The target is the divalent-cation tolerance protein CutA from Burkholderiaceae: MKPTAYLVITTVPDEERAQHLALMAVERGFAACAQVQSPCQSFYWWDDKVQQDQEFPVHLKTNADKLAVLEEFIKNHHPYDVPQIVAIAIDHLENQYGNWLNEELKKH

The starting binder is a nanobody of 117 residues: QVQLQESGGGLVQPGGSLRLSCAASGSISSISTMGWYRQAPGKQRELVAAILSATLTNYADSVKGRFTISRDNAKNTVYLQMNSLKPEDTAVYYCTADLPGTFDEYWGQGTQVTVSS

The predicted pose of the binder on its target:
């Protein structure tokens, strides 16, 4: 049986918040690892205009047991009222990496 | 500004129980996540339990099934019921409270729990 894992993606408005989110998520055992990505340009409708903002994506890996707590943690600490939080099921994990991921989440 | 006050620590025999309480006070009208960390001598602090919402809690594997976190929102108080205590649970236990929308968190001064014959 292969483990079920998730890639959770959120975006925050600055690098400092991205780094804090990543650090706290891992430290609290809600994610096995987290990567702060290079900044991106986000485009979306708001206030009847297409907005353009720079944001910092954060990619967090977790499993089915921790998904709900990770999502709530992100929501609770996010500066936006309705933040982007998207979870993508990982179809396949290399066996040794998958074992590491699940063991790390159990430790914390 | 928020102040956190822990109580309920002490010395207990293996297999015994303790109930920790942590009351939040100050000028802050809301708190998102409350939780308990512990630090044993020579070790880093570790999360023991957190209550993130009315229905969502998280426990370290080492305490799952033995410890229960709960919260009284009217009193801004979080509790940790610790059952079946083991010598490995010996540590200073710290209460924490997170402010919503930020990564600012408040810490109590800690309360000692010692599990020994």
């Amino acid at each position: 049986m292969k483990p079920t894992a998730y890639l959770v993606i959120t975006t925050v408005p600055d690098e400092e918040r991205a780094q804090h989110l990543a650090l706290m998520a891992v430290e609290r055992g809600f994610a096995a690892c987290a990567q702060v990505q290079s900044p991106c340009q986000s485009f979306y409708w708001w206030d009847d205009k297409v907005q353009q903002d720079q944001e910092f994506p954060v990619h967090l890996k977790t499993n089915a047991d921790k998904l709900a707590v990770l999502e709530e943690f992100i929501k609770n600490h996010h500066p936006y009222d309705v933040p982007q939080i998207v979870a993508i099921a990982i179809d396949h994990l290399e066996n040794q990496y998958g074992n590491w991921l699940n063991e790390e989440l159990k430790k914390h | 500004q928020v102040q956190l006050q822990e109580s309920g620590g002490g010395l207990v025999q293996p297999g015994g129980s303790l109930r920790l309480s942590c009351a939040a006070s100050g000028s802050i009208s809301s708190i998102s996540t409350m939780g308990w960390y512990r630090q044993a001598p020579g070790k880093q602090r570790e999360l023991v339990a957190a209550i993130l919402s009315a229905t969502l809690t998280n426990y370290a594997d080492s305490v799952k099934g033995r410890f229960t976190i709960s919260r009284d929102n009217a009193k801004n108080t979080v509790y940790l019921q610790m059952n079946s205590l083991k010598p490995e649970d010996t540590a200073v236990y710290y209460c924490t409270a997170d402010l919503p929308g930020t990564f600012d968190e408040y810490w109590g001064q800690g309360t000692q729990v010692t599990v020994s014959s």

The site is mostly helical, taking in target residues R17 to R28 and K66 to H77, with F30 in a loop. Numbering is sequential along each chain, not by an antibody scheme. All structures and binding effects here are computed, and none is measured. Each trial makes one change to the incumbent, the best design so far.

Problem: What does L to F at position 56, in the binder's CDR2, do?

Solution: It is computed to be strongly unfavorable. L56 rests against the target's A68, V69 and E72, whereas the variant has no reliable placement. A rigid ring may fit this helix surface poorly.

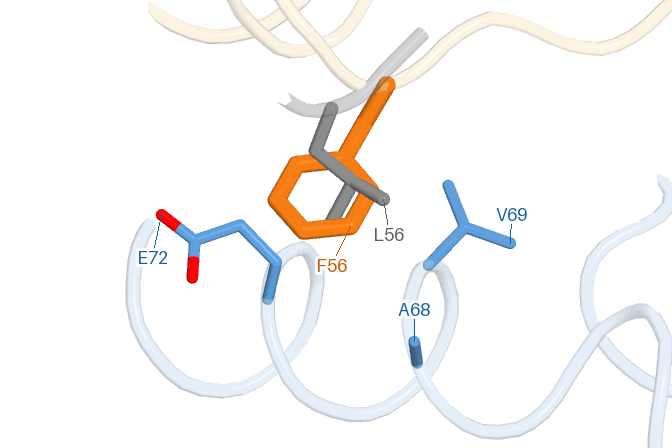
L to F at position 56 near target A68, V69 and E72, with the old side chain gray, the new orange and target residues blue. Each close-up shows one of several predicted models, with close polar atoms joined by dashes; the text follows the consensus of the predictions, so the two can differ.

Problem: How does E to Q at position 105, in CDR3, fare?

Solution: The computed effect is neutral, so E stays. Its salt bridge with target R28 dwindles to a faint contact with glutamine, suggesting that this charge pair is dispensable.

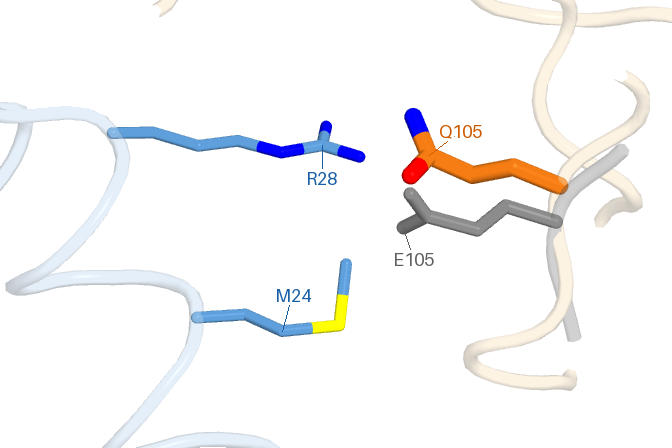
E to Q at position 105, with target M24 and R28.

Problem: What follows from G to A at position 101, in CDR3?

Solution: The change is computed to be very unfavorable. G101 forms a backbone-to-backbone hydrogen bond with target N76, and with alanine the binding arrangement becomes uncertain. Even a methyl group may hinder so close an approach.

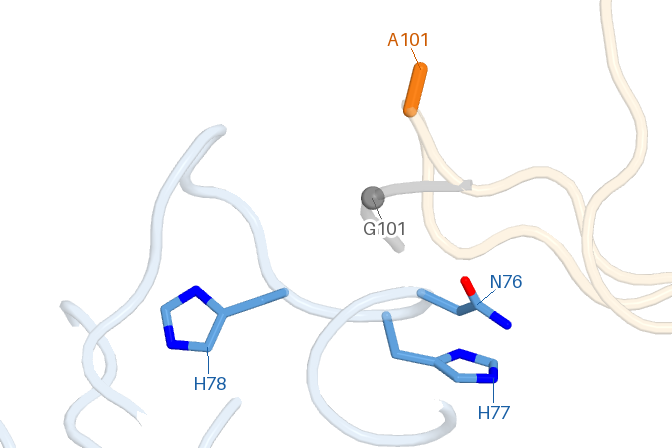
G to A at position 101, overlaid on the earlier pose, with target N76, H77 and H78.

Problem: What about D to F at position 98, in CDR3?

Solution: This is computed to be highly unfavorable. D98 makes a salt bridge with target R28 and both touches and hydrogen-bonds to H77. Phenylalanine can make neither polar bond, and no dependable complex emerges.

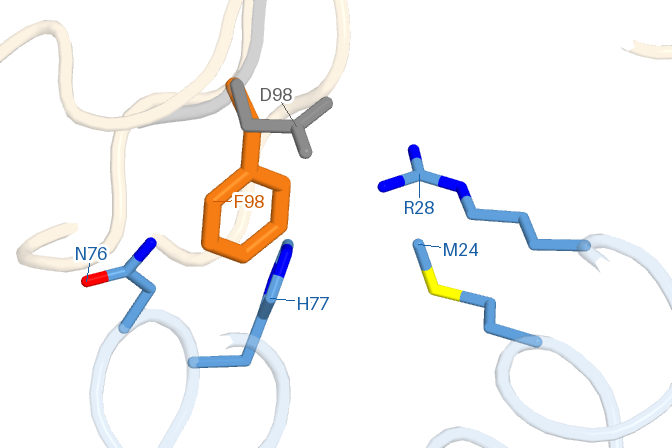
D to F at position 98, overlaid on the earlier pose, with target M24, R28, N76 and H77.

Problem: How does N to V at position 58, in CDR2, compare?

Solution: It is computed to be unfavorable. N58 lies against target F30 and hydrogen-bonds to K66, while valine touches V69 instead. Elsewhere, binder S53 gains contact with E72 and binder E105 with M24, but binder D61 leaves K106. Losing the F30 contact may be the cost.

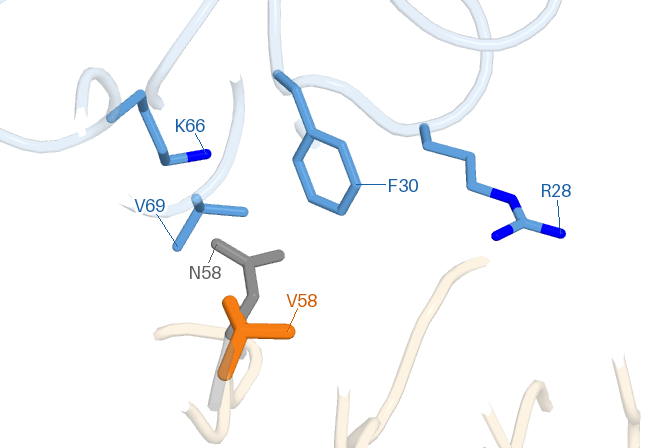
N to V at position 58, with target R28, F30, K66 and V69.

Problem: What happens with F to N at position 103, in CDR3?

Solution: The computed outcome is sharply unfavorable. F103 nestles among target R17, H20, L21, M24 and H77. A small polar amide probably cannot cover that patch, and the variant's position is unresolved.

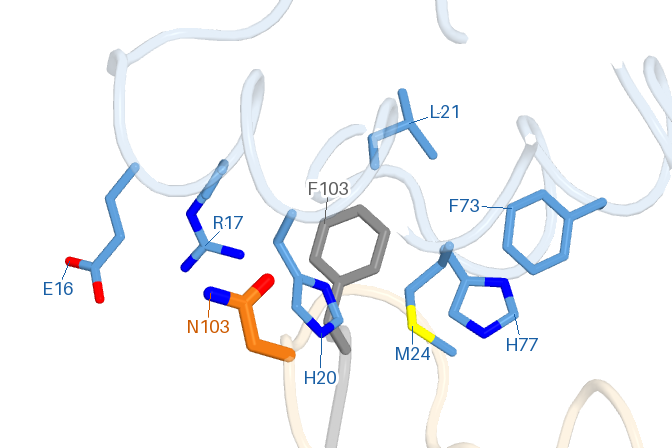
F to N at position 103, with target residues including L21, M24 and H77.

Problem: What does D to Q at position 98 bring?

Solution: A strongly unfavorable effect is computed, with no trustworthy binding mode. Glutamine can hydrogen-bond but is longer and uncharged, so the link to target R28 and H77 seems to need aspartate's charge, length or both.

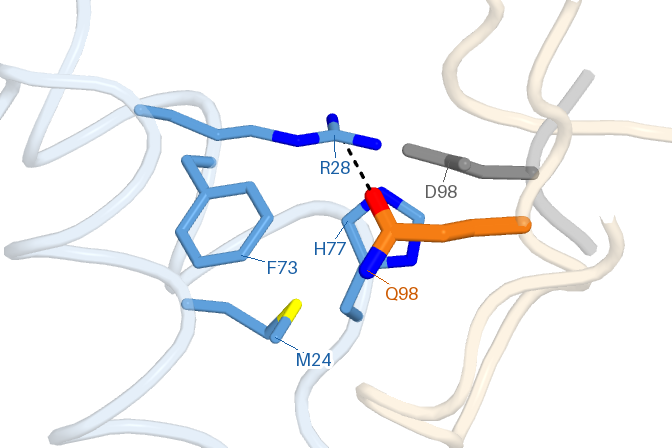
D to Q at position 98, with target M24, R28, F73 and H77.

Problem: How does G to Y at position 101 turn out?

Solution: It is computed to be very unfavorable, and the nanobody cannot be placed reliably. Since small and large side chains both fare poorly, the backbone bond to target N76 probably relies on glycine's compactness or flexibility.

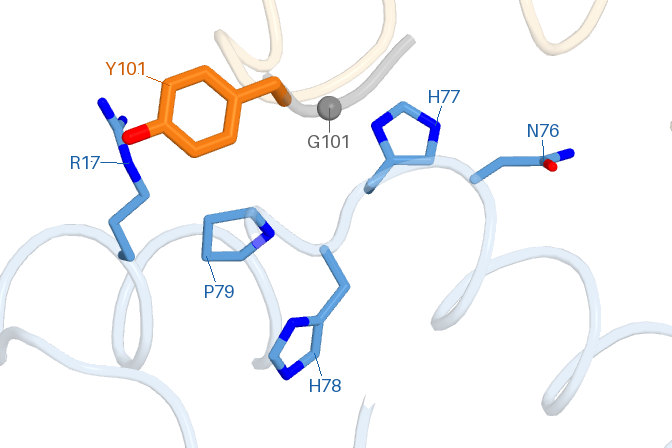
G to Y at position 101, with target residues including N76, H77 and H78.

Problem: What is the effect of S to D at position 53, in CDR2?

Solution: This change is computed to be severely unfavorable. Serine only grazes target E72, yet aspartate leaves the complex ill defined. Repulsion between neighboring negative charges is a plausible cause.

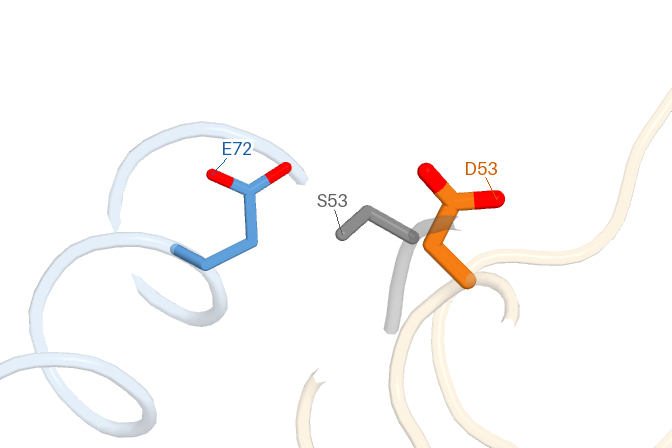
S to D at position 53, with target E72.

Problem: What comes of N to M at position 58?

Solution: The result is computed to be unfavorable. Methionine exchanges the flat amide beside target F30 and K66 for a flexible, nonpolar chain. The modelled arrangement is too uncertain to show what it touches.

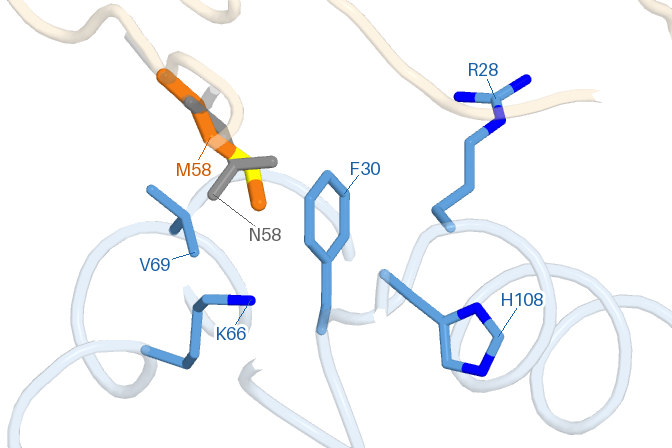
N to M at position 58, with target residues including F30 and K66.

Problem: And N to L at position 58?

Solution: Leucine is computed to be strongly unfavorable, and yields no credible placement. It is close to asparagine in size, so shape or polarity likely matters beside target F30 and K66.

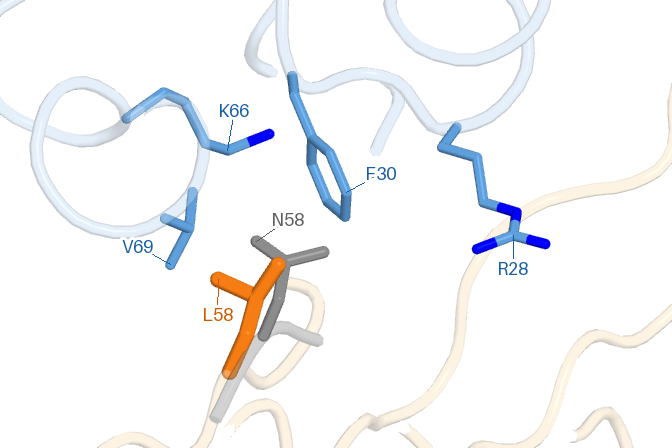
N to L at position 58, with target R28, F30, K66 and V69.

Problem: What does L to P at position 52, in CDR2, do?

Solution: Its computed effect is highly unfavorable. L52 contacts target F30, V69, E72 and F73, and its backbone hydrogen-bonds to N76. Proline shortens the side chain and constrains the backbone, either of which could explain why no clear binding mode remains.

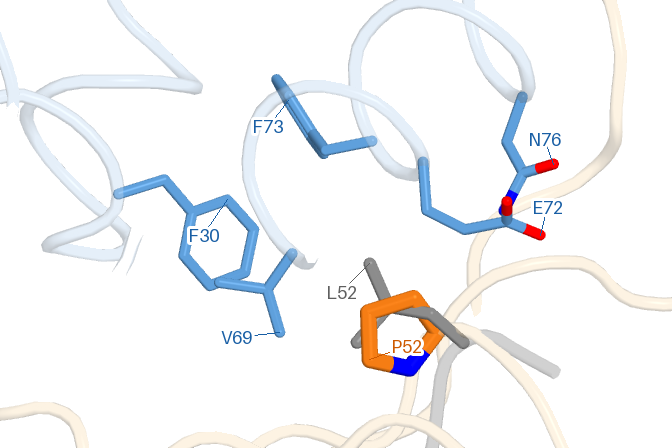
L to P at position 52, with target F30, V69, E72, F73 and N76.

Problem: How does F to V at position 103 fare?

Solution: It is computed to be very unfavorable, with the binder's location in doubt. Valine is hydrophobic but short, so the patch around target L21, M24 and H77 appears to need a broad side chain.

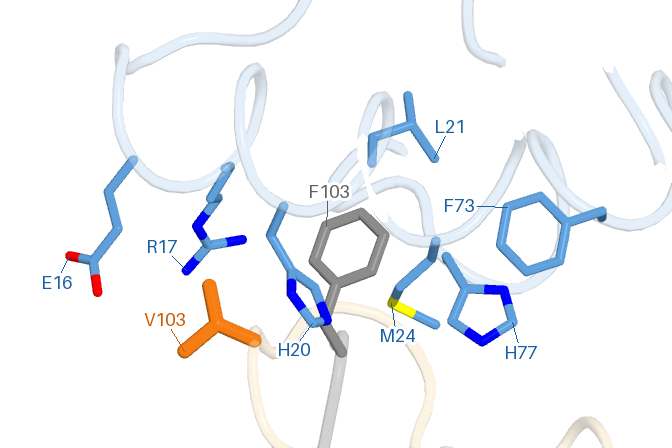
F to V at position 103, with target residues including L21, M24 and H77.

Problem: What follows from N to H at position 58?

Solution: The change is computed to be favorable, and this design becomes the incumbent. Histidine keeps the contact with target F30, though it gives up the hydrogen bond to K66. Its flat, polar ring may suit F30 better than the amide or the aliphatic chains do.

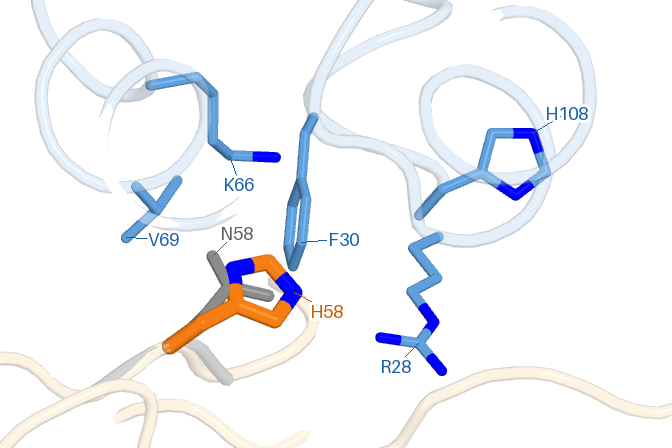
N to H at position 58, with target residues including F30 and K66.

Problem: What about H to D at position 58?

Solution: This is computed to be unfavorable, so H stays. Aspartate gains a salt bridge with target K66 and touches V69, but leaves F30. Binder L47 also loses R28 and F30, and binder D61 loses K106. The new charge pair apparently cannot repay the lost packing.

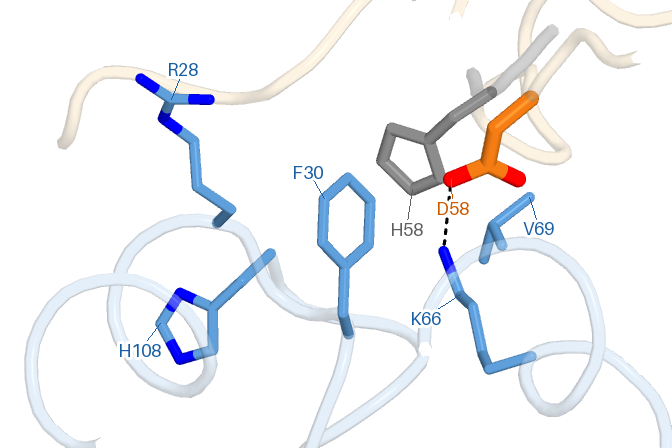
H to D at position 58, with target residues including F30, K66 and V69.

Problem: How does L to R at position 56 compare?

Solution: An unfavorable effect is computed. Arginine touches the same target residues, A68, V69 and E72, and binder S53 gains a hydrogen bond to E72. These contacts do not explain the decline.

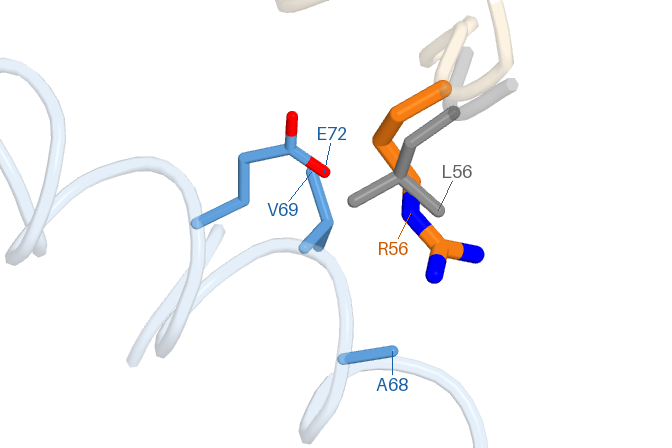
L to R at position 56, with target A68, V69 and E72.

Problem: What happens with P to K at position 100, in CDR3?

Solution: It is computed to be favorable and joins H58 in the incumbent. Proline brushes target N76, and lysine only skims K75 and N76. Such light contacts leave the gain unexplained, though removing proline may relax the loop.

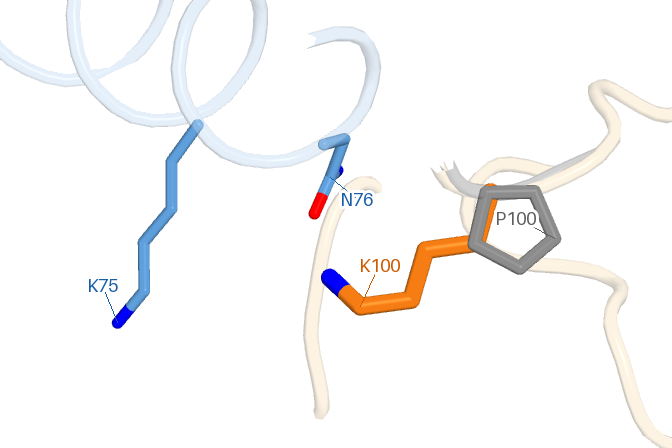
P to K at position 100, with target K75 and N76.

Problem: What is the effect of L to E at position 52?

Solution: The change is computed to be strongly unfavorable, and no convincing complex forms. Glutamate would bring a negative charge among target F30, V69 and F73 and close to E72. Together with proline, it suggests a need for leucine's nonpolar reach.

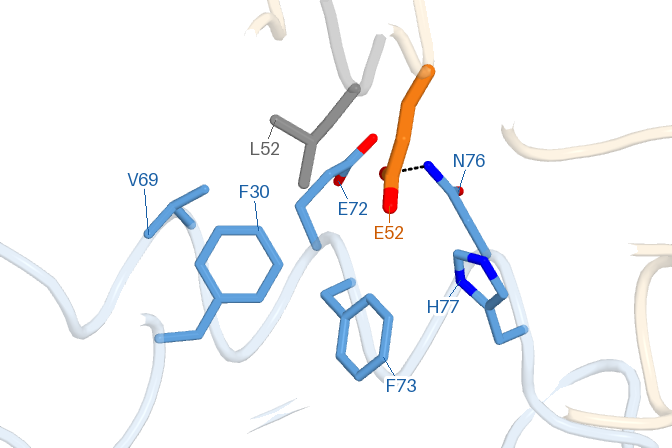
L to E at position 52, with target residues including F30, V69, E72 and F73.

The best design overall carries N to H at position 58 and P to K at position 100: QVQLQESGGGLVQPGGSLRLSCAASGSISSISTMGWYRQAPGKQRELVAAILSATLTHYADSVKGRFTISRDNAKNTVYLQMNSLKPEDTAVYYCTADLKGTFDEYWGQGTQVTVSS

Together the changes are computed to be strongly favorable relative to the start, with moderate confidence in the interface. In this complex, binder H58 rests on both F30 and K66 of the target.

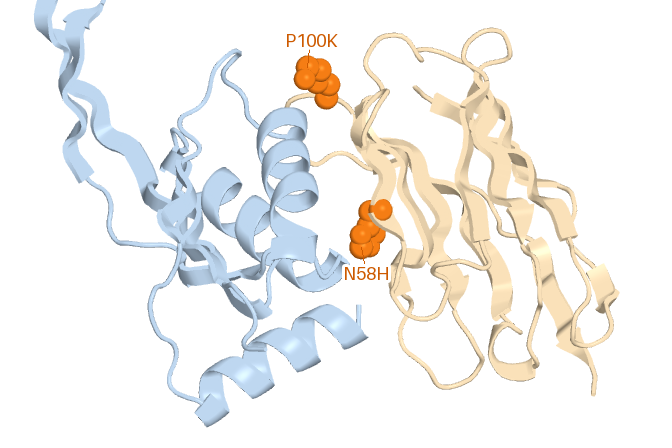
The whole final complex, target pale blue and binder pale orange, with the changed side chains as orange spheres.

Against this target, the predictions favor a binder with a broad aromatic at 103 over L21, M24 and H77, and a short acid at 98 linking R28 and H77. They favor glycine at 101 for the backbone approach to N76, leucines at 52 and 56 along the helix bearing V69, and a flat, polar ring at 58 against F30. Lysine is preferred to proline at 100, while the charge at 105 appears optional.

The predictions argue against acids at 52 or 53 near the target's E72, proline at 52, and phenylalanine or arginine at 56. They also disfavor aliphatic or acidic residues at 58, neutral replacements at 98, a side chain at 101, and a small residue at 103.